Client: My target is a bacterial PqqD family protein: MVEATDPEKVQLCSRLRHRTVGDEGVLVHLQNGRVLVVNEVANYCVQALDRQPMTVAELADLVAREFAVEAAQARVDVTAFLEQMRAEQAIESVADANDVRS

My starting binder is a nanobody: QVQLVESVGGLVQPGDSLRLSCAASGPWSFINAMAWFRQVPGKEREFVSHIDRFGDTEYADSVEGRFTISRDSAKRTVYLQMNTLAPEDTAAYYCAATLFEVEDPEDPEEYSSWGQGTLVTVSS

Backbone model:
């Protein structure tokens, strides 16, 4: 069941470091030493998540406004981006980070 | 999830042209680079062409001058224009994409998303 009043927020993994270089983002996993370089749209999202945890909808709204992407398409794009970032262990759900009993 | 959908390939004669397209219905705004690879059964995937988000391109020596990769952001699509086709170009062609900067465009492991492939046959 999906709870309509409690949408999932994501945040950067605590051991992820990031820096903006030019318009790109350089991400470093301190635990495994991997380096990932992402484009300006992805870097904008990383910076936003660095400031606070966000839902897909919140992040998609920021992307749509900043990069002039149609709102529905921004939602699709951000969803796919976050799936890839999770696969790279660059983001996590706030609930998962706080819930060690699961 | 990232979805890459290649156009239908075809059967053509030597010297013919064919254009493949690859529509990215997923994270176009986040894609750093896209590429075409090809594979003949029993062989490893072979690099064909690469294009980054700035429009910079790279080609395998075997296709340079004959093939052109291009992108159309409005259609969220990458194309491979194949001119002067020869029997050795017969292969399954795969579209690939990555959200990350590519160090070696020719290495398939650089790409995290792949299309299902489309067959191009150049008769002899």
């Amino acid at each position: 069941m999906v709870e309509a009043t409690d949408p999932e927020k994501v945040q950067l993994c605590s051991r992820l470091r990031h820096r903006t270089v030019g318009d790109e983002g350089v991400l470093v996993h301190l635990q495994n030493g991997r380096v990932l370089v992402v484009n300006e749209v992805a870097n904008y999202c990383v910076q936003a998540l660095d400031r606070q945890p966000m839902t897909v909808a919140e992040l998609a709204d920021l992307v749509a406004r900043e990069f002039a992407v149609e709102a529905a398409q921004a939602r699709v794009d951000v969803t796919a981006f976050l799936e890839q970032m999770r696969a790279e262990q660059a983001i996590e759900s706030v609930a998962d980070a706080n819930d060690v009993r699961s | 999830q990232v979805q890459l959908v290649e156009s239908v390939g075809g059967l053509v004669q030597p010297g013919d042209s064919l254009r493949l397209s690859c529509a990215a219905s997923g994270p176009w705004s986040f894609i750093n680079a896209m590429a075409w690879f090809r594979q003949v059964p029993g062989k490893e995937r072979e690099f064909v062409s690469h294009i980054d988000r700035f429009g910079d391109t790279e080609y395998a020596d075997s296709v340079e001058g004959r093939f052109t990769i291009s992108r159309d952001s409005a259609k969220r699509t990458v194309y491979l224009q194949m001119n002067t086709l020869a029997p050795e170009d017969t292969a399954a062609y795969y579209c690939a994409a990555t959200l990350f900067e590519v160090e070696d465009p020719e290495d398939p492991e650089e790409y995290s998303s792949w299309g299902q492939g489309t067959l191009v046959t150049v008769s002899s």

Where do they meet?

Consultant: On the target's helices and a neighbouring strand. Binder Phe30, in CDR1, sits among target Val41, Ala42, Cys45, Asp77, Val78 and Phe81. CDR2 faces the target's acidic Glu24 and Glu40, while CDR3 follows its Leu36 to Val38 strand and reaches its Gln84. Numbering is sequential along each chain, not by an antibody scheme. All structures and binding effects here are predictions, not measurements.

Client: Compare the p.Phe30Ile, p.Ser113Arg variant with the starting design, our incumbent. Which binds more tightly?

Consultant: The incumbent, by a wide predicted margin. Binder Phe30 fills a largely hydrophobic pocket, whereas Ser113 only grazes target Gln84. The variant has no reliable pose. Isoleucine may underfill the pocket, but the two effects cannot be separated.

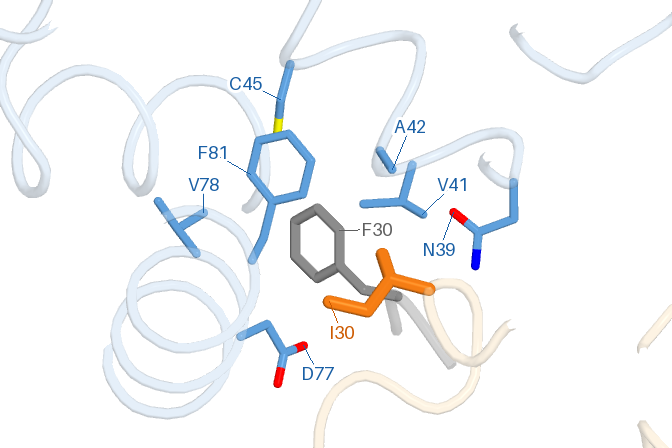
Binder p.Phe30Ile, old side chain gray and new orange, is shown with target residues in blue, including Val41, Cys45 and Phe81. The close-ups each come from a single predicted structure, whose polar contacts are dashed; the text follows the consensus of the predictions, so the two can differ.

Client: I'm deciding whether to order p.Phe30Ile with p.Phe100Met. Better or worse?

Consultant: Far worse, as predicted, with no dependable placement. Besides the pocket ring, this removes the binder ring that lies against target Leu36, Val38 and Glu88. Both patches may miss a broad aromatic face.

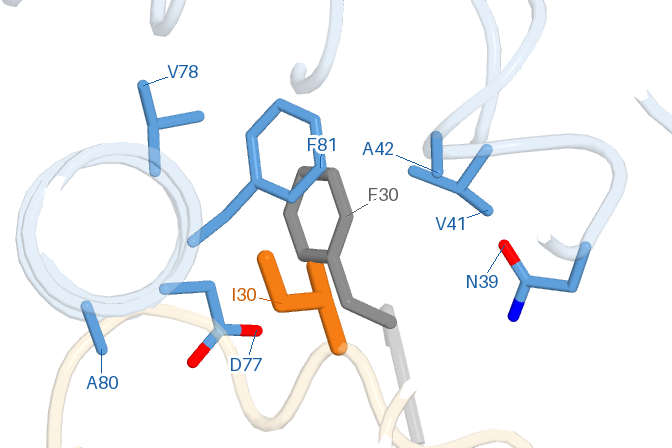
Binder p.Phe30Ile is overlaid on the earlier pose near target Val41, Val78 and Phe81.

Client: Suppose p.Phe30Ala and p.Asn32Ser are introduced. What happens?

Consultant: Binding is expected to weaken sharply. Binder Asn32 only brushes target Val37 to Asn39, so I suspect the cavity left when Phe30 shrinks to alanine, though there is no trustworthy pose to check.

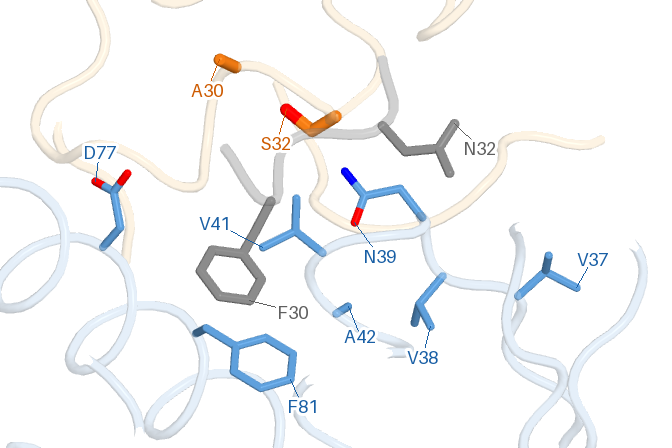
Binder p.Phe30Ala and p.Asn32Ser are overlaid on the earlier pose near target Val37, Asn39 and Phe81.

Client: Consider p.Leu99Phe with p.Glu101Asn. Does that raise, lower or preserve binding?

Consultant: It lowers predicted binding greatly. Binder Phe99 keeps leucine's contacts with target Phe81 and Gln84 and adds Ala80. Binder Asn101 keeps the backbone hydrogen bond to target Val37 and removes a negative charge near target Glu24. Binder Gly26 even gains a backbone bond to target Gln73. These contacts don't explain the loss.

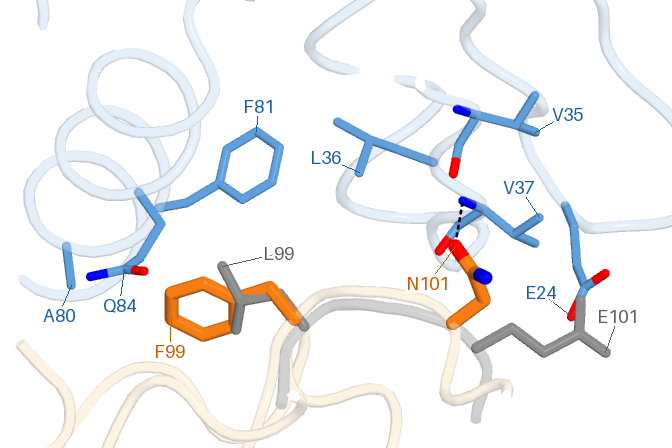
Binder p.Leu99Phe and p.Glu101Asn appear with target Glu24, Val37, Phe81 and Gln84.

Client: Which binds more tightly, the incumbent or p.Ser29Tyr with p.Phe30Leu?

Consultant: The incumbent is predicted to, by far. Its Ser29 touches target Val41 and hydrogen-bonds to target Asp77; the variant cannot be placed with confidence. Tyrosine may fit that rim awkwardly, and leucine, although hydrophobic, lacks phenylalanine's flat shape.

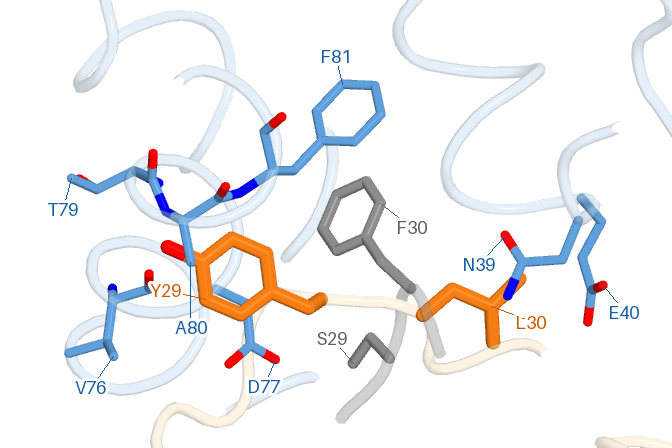
Binder p.Ser29Tyr and p.Phe30Leu are overlaid on the earlier pose near target Asn39, Asp77 and Phe81.

Client: Would p.Gly26Gln with p.Phe30Tyr be a better or worse order?

Consultant: Much worse; computed binding drops and the pose is uncertain. Binder Gly26 merely skims target Gln73, Val76 and Asp77, though replacing it could restrict the loop. Tyrosine keeps the ring at 30 but adds a hydroxyl, which may be costly to bury.

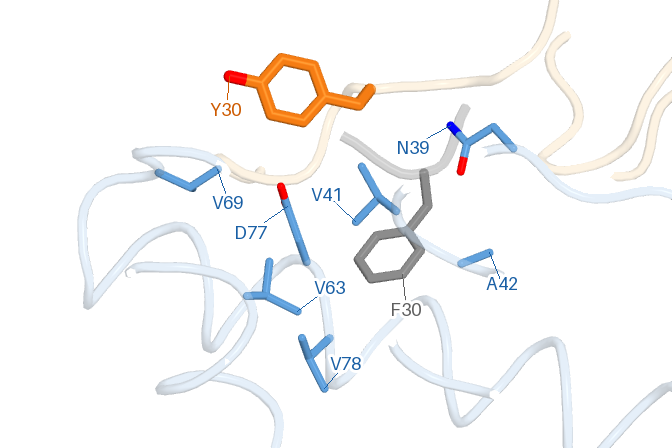
Binder p.Phe30Tyr is overlaid on the earlier pose near target Val41, Val63 and Val78.

Client: Suppose the next round brings p.Pro27Arg and p.Phe100Val?

Consultant: Modelled binding weakens severely, leaving no convincing pose. Binder Pro27 rests on target Asp77 and Ala80 and may stiffen CDR1. Valine probably cannot span target Leu36, Val38 and Glu88 as Phe100 does. Either mutation could be responsible.

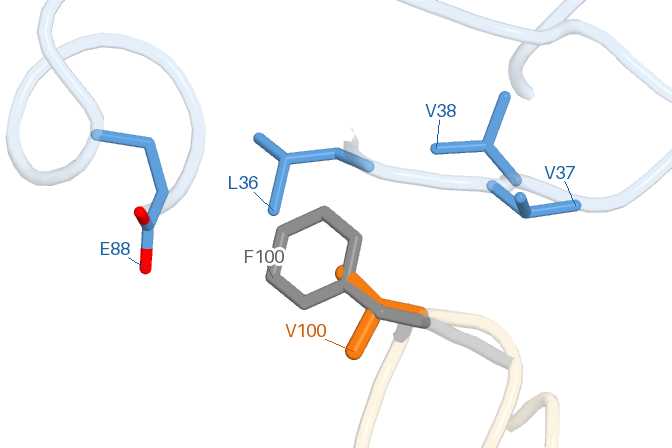
Binder p.Phe100Val is overlaid on the earlier pose near target Leu36, Val38 and Glu88.

Client: Does p.Ser29Arg with p.Leu99Met raise, lower or preserve binding?

Consultant: It roughly preserves predicted binding, so the incumbent stays. Binder Arg29 retains the backbone bond to target Asn39 but trades target Val41 and Asp77 for Val69. Binder Met99 keeps leucine's partners and adds target Ala80, while Phe30 loses target Val78. Gains and losses may cancel, with flexible, nonpolar methionine a plausible stand-in for leucine.

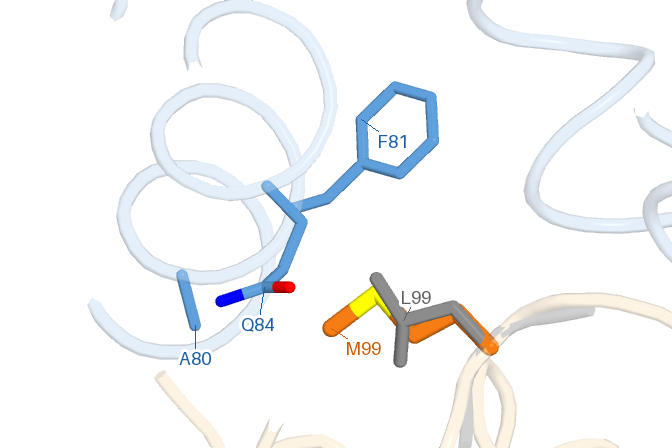
Binder p.Leu99Met appears with target Ala80, Phe81 and Gln84.

Client: Compare p.Phe30Thr plus p.Glu101Asp with the incumbent. Which is tighter?

Consultant: The predictions strongly favor the incumbent and cannot settle the variant's position. Threonine seems too small and polar for the Phe30 pocket, and aspartate retains the charge that binder Glu101 holds near target Glu24.

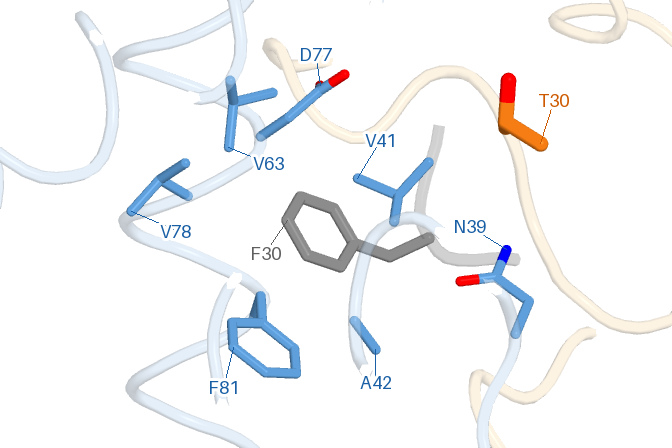
Binder p.Phe30Thr is overlaid on the earlier pose near target Val41, Val78 and Phe81.

Client: If I order p.Asn32Lys with p.Ser112Ala, do I get better or worse binding?

Consultant: Worse, by prediction. Binder Lys32 turns light contact with target Val37 to Asn39 into packing and forms a salt bridge to target Glu24, but binder Arg53 loses its own bridge there. The two positive charges may compete. Binder Ala112, like serine, hardly reaches target Gln84.

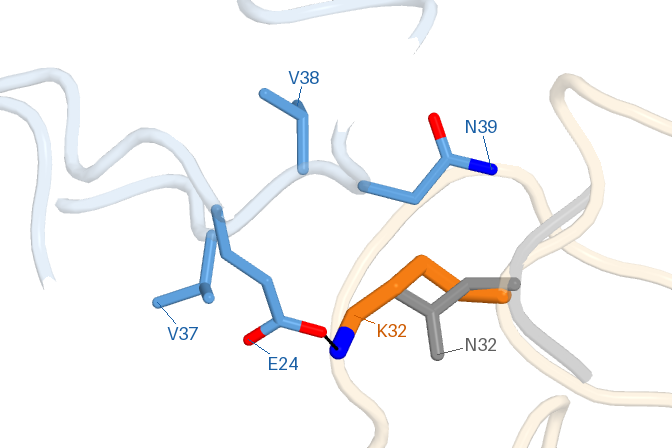
Binder p.Asn32Lys appears with target Glu24, Val37, Val38 and Asn39.

Client: What would happen with p.Ser29Val and p.Ser112Leu?

Consultant: Binding is expected to improve, and this becomes the incumbent. Binder Val29 gives up serine's hydrogen bond to target Asp77 but packs against that residue, keeping target Val41 and the backbone bond to Asn39. Binder Leu112 now lies against target Gln84. Closer packing at either site could explain the gain.

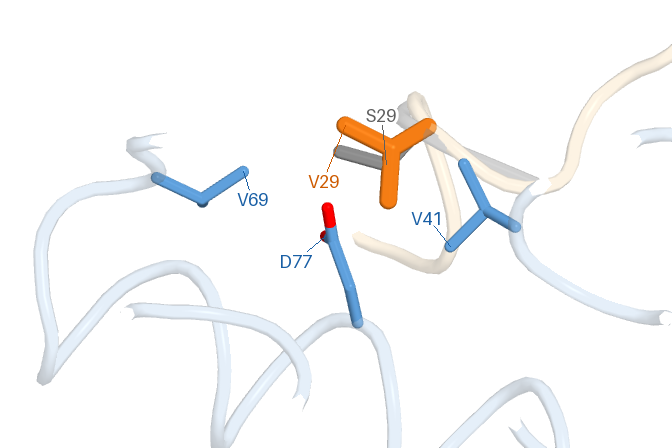
Binder p.Ser29Val appears with target Val41, Val69 and Asp77.

Client: Consider adding p.Arg53Tyr and p.Glu101Tyr. Does binding rise, fall or hold?

Consultant: Predicted binding rises, and both mutations carry forward. In the outgoing incumbent, Arg53 forms salt bridges with target Asp23, Glu24 and Glu40. Tyr53 gives these up, but packs against target Asn39 and Glu40 and hydrogen-bonds to the latter. Binder Tyr101 keeps its backbone pairing with target Val37 without putting a like charge near Glu24. Binder Ile31 gains a backbone bond to target Asn39, and binder Phe54 settles against target Glu24. Reduced repulsion and added packing may outweigh the salt bridges, which often contribute little when exposed to water.

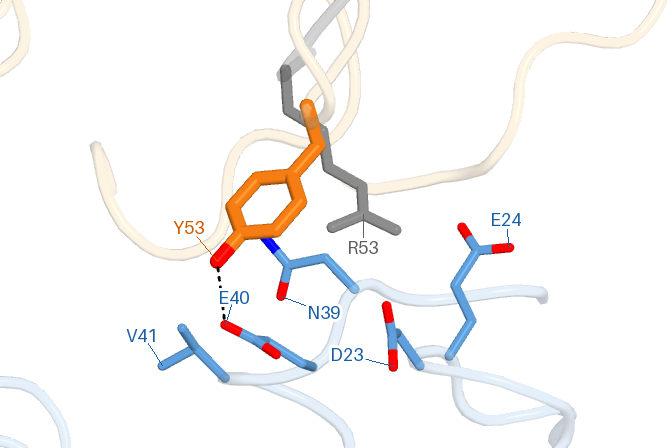
Binder p.Arg53Tyr appears with target Asp23, Glu24, Asn39 and Glu40.

Client: Which binds more tightly, this incumbent or its p.Phe30Ile, p.Tyr53His variant?

Consultant: The incumbent, by a large computed margin. The variant has no credible pose. Isoleucine again removes the binder's pocket ring, and the shorter histidine may not reproduce tyrosine's hydrogen bond to target Glu40.

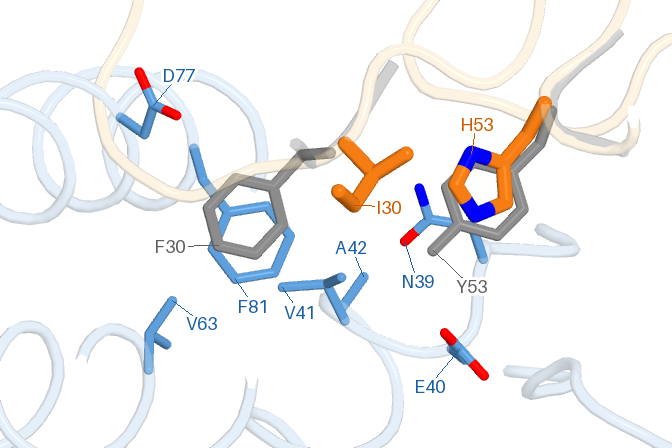
Binder p.Phe30Ile and p.Tyr53His are overlaid on the earlier pose near target Glu40, Val41 and Phe81.

Client: I'm weighing p.Leu99Arg with p.Tyr101Phe. Better or worse?

Consultant: Far worse in the predictions, with no secure placement. Arginine brings a charge where binder Leu99 meets target Phe81, my main suspect. Phenylalanine at 101 could in principle keep the backbone pairing with target Val37, but the missing hydroxyl may matter too.

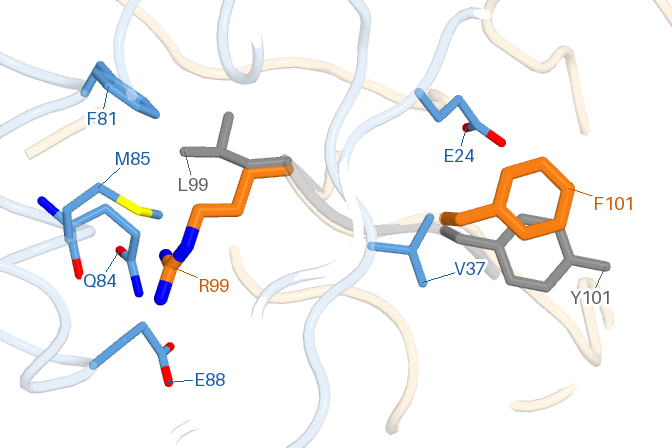
Binder p.Leu99Arg and p.Tyr101Phe are overlaid on the earlier pose near target Val37, Phe81 and Gln84.

Client: Suppose we introduce p.Phe30Tyr and p.Tyr101Met?

Consultant: Expected binding falls steeply, and the pose is unresolved. The hydroxyl at binder position 30 may again suit the pocket poorly, while methionine removes the ring beside target Val37.

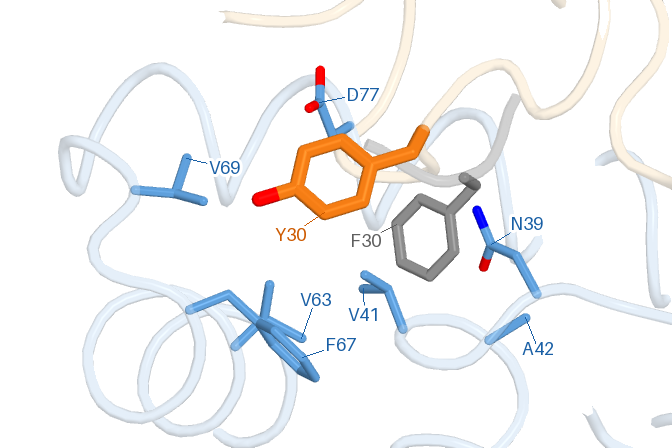
Binder p.Phe30Tyr is overlaid on the earlier pose near target Val41, Val63 and Phe67.

Client: Does p.Phe54Tyr with p.Leu112His raise, lower or preserve binding?

Consultant: It raises modelled binding, giving a new incumbent. Binder Tyr54 still rests on target Glu24 and now hydrogen-bonds to it, a natural pairing of hydroxyl and carboxylate. Binder His112 packs against target Gln84 as leucine does, and binder Trp28 gains a backbone bond to target Asp77. The new bonds plausibly help, though neither mutation is tested alone.

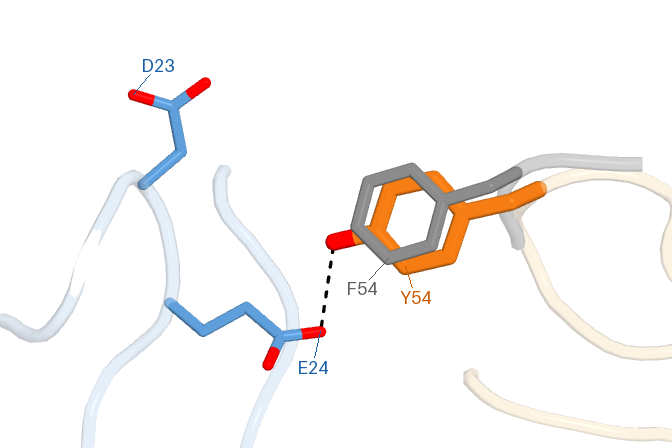
Binder p.Phe54Tyr appears with target Asp23 and Glu24.

Client: Compare p.Pro27Arg plus p.Phe30Tyr with that incumbent. Which is tighter?

Consultant: The incumbent is predicted to be far tighter. The variant adopts a different pose. Binder Arg27 exchanges proline's packing on target Asp77, Ala80 and Phe81 for a salt bridge to Asp77 and a backbone bond to Asn39. Binder Tyr30 leaves the pocket for target Glu24 and Val37 to Asn39, hydrogen-bonding to Glu24 and Val37. These polar contacts apparently cannot repay the lost packing.

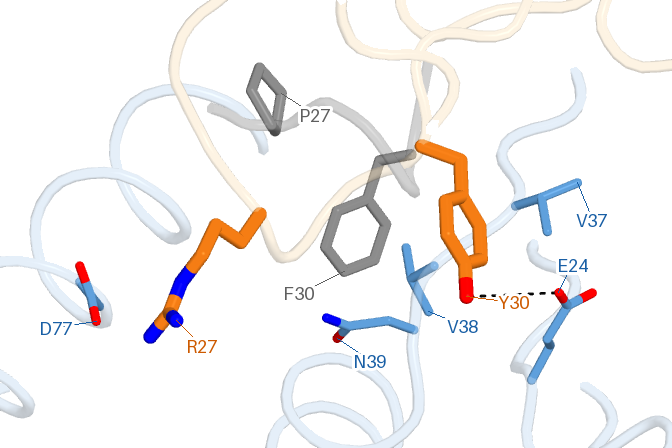
Binder p.Pro27Arg and p.Phe30Tyr appear near target Glu24, Val37, Asn39 and Asp77, with the old binder overlaid on the new pose.

Client: Which design is best overall?

Consultant: The one carrying p.Ser29Val, p.Arg53Tyr, p.Phe54Tyr, p.Glu101Tyr and p.Ser112His, the last by way of leucine. It is predicted to bind far better than the start, with a confidently modelled interface.

Its sequence is: QVQLVESVGGLVQPGDSLRLSCAASGPWVFINAMAWFRQVPGKEREFVSHIDYYGDTEYADSVEGRFTISRDSAKRTVYLQMNTLAPEDTAAYYCAATLFYVEDPEDPEEYHSWGQGTLVTVSS

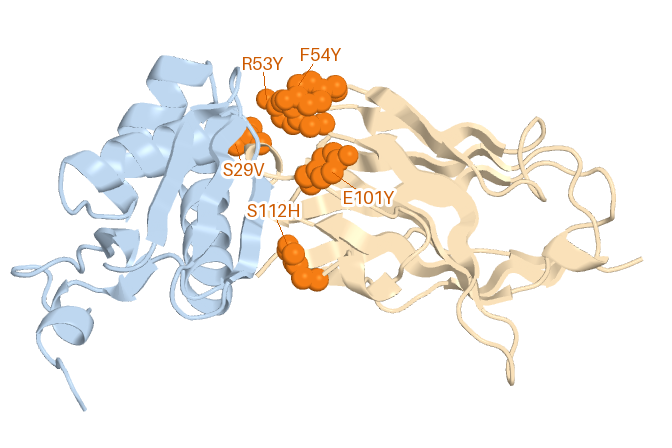
The final complex shows the target in pale blue and the binder in pale orange, with side chains that differ from the start as orange spheres.

Client: So what does this target want from a binder?

Consultant: The predictions favor phenylalanine at binder position 30, in the hydrophobic pocket between the target's helices. Every variant replacing it fares far worse, although each also carries another mutation. Around it, they favor a compact Val29 and keeping Pro27, an aliphatic side chain such as leucine at 99, and Phe100 against the target's strand. The binder's framework also contributes, with Arg76 bridging to target Asp77 and the Gln1 backbone bonding to target Glu83.

At the target's acidic Glu24 and Glu40, they favor binder tyrosines at 53 and 54, which both pack and hydrogen-bond. They also favor tyrosine at binder 101, paired with target Val37, and enough bulk at binder 112 to reach target Gln84. These preferences are inferred from paired mutations.

They argue against smaller or hydroxyl-bearing residues at binder 30 and, more tentatively, against lysine at 32, arginine or phenylalanine at 99, and losing the ring at 100. Acidic as this site is, no round that adds a lysine or arginine improves predicted binding.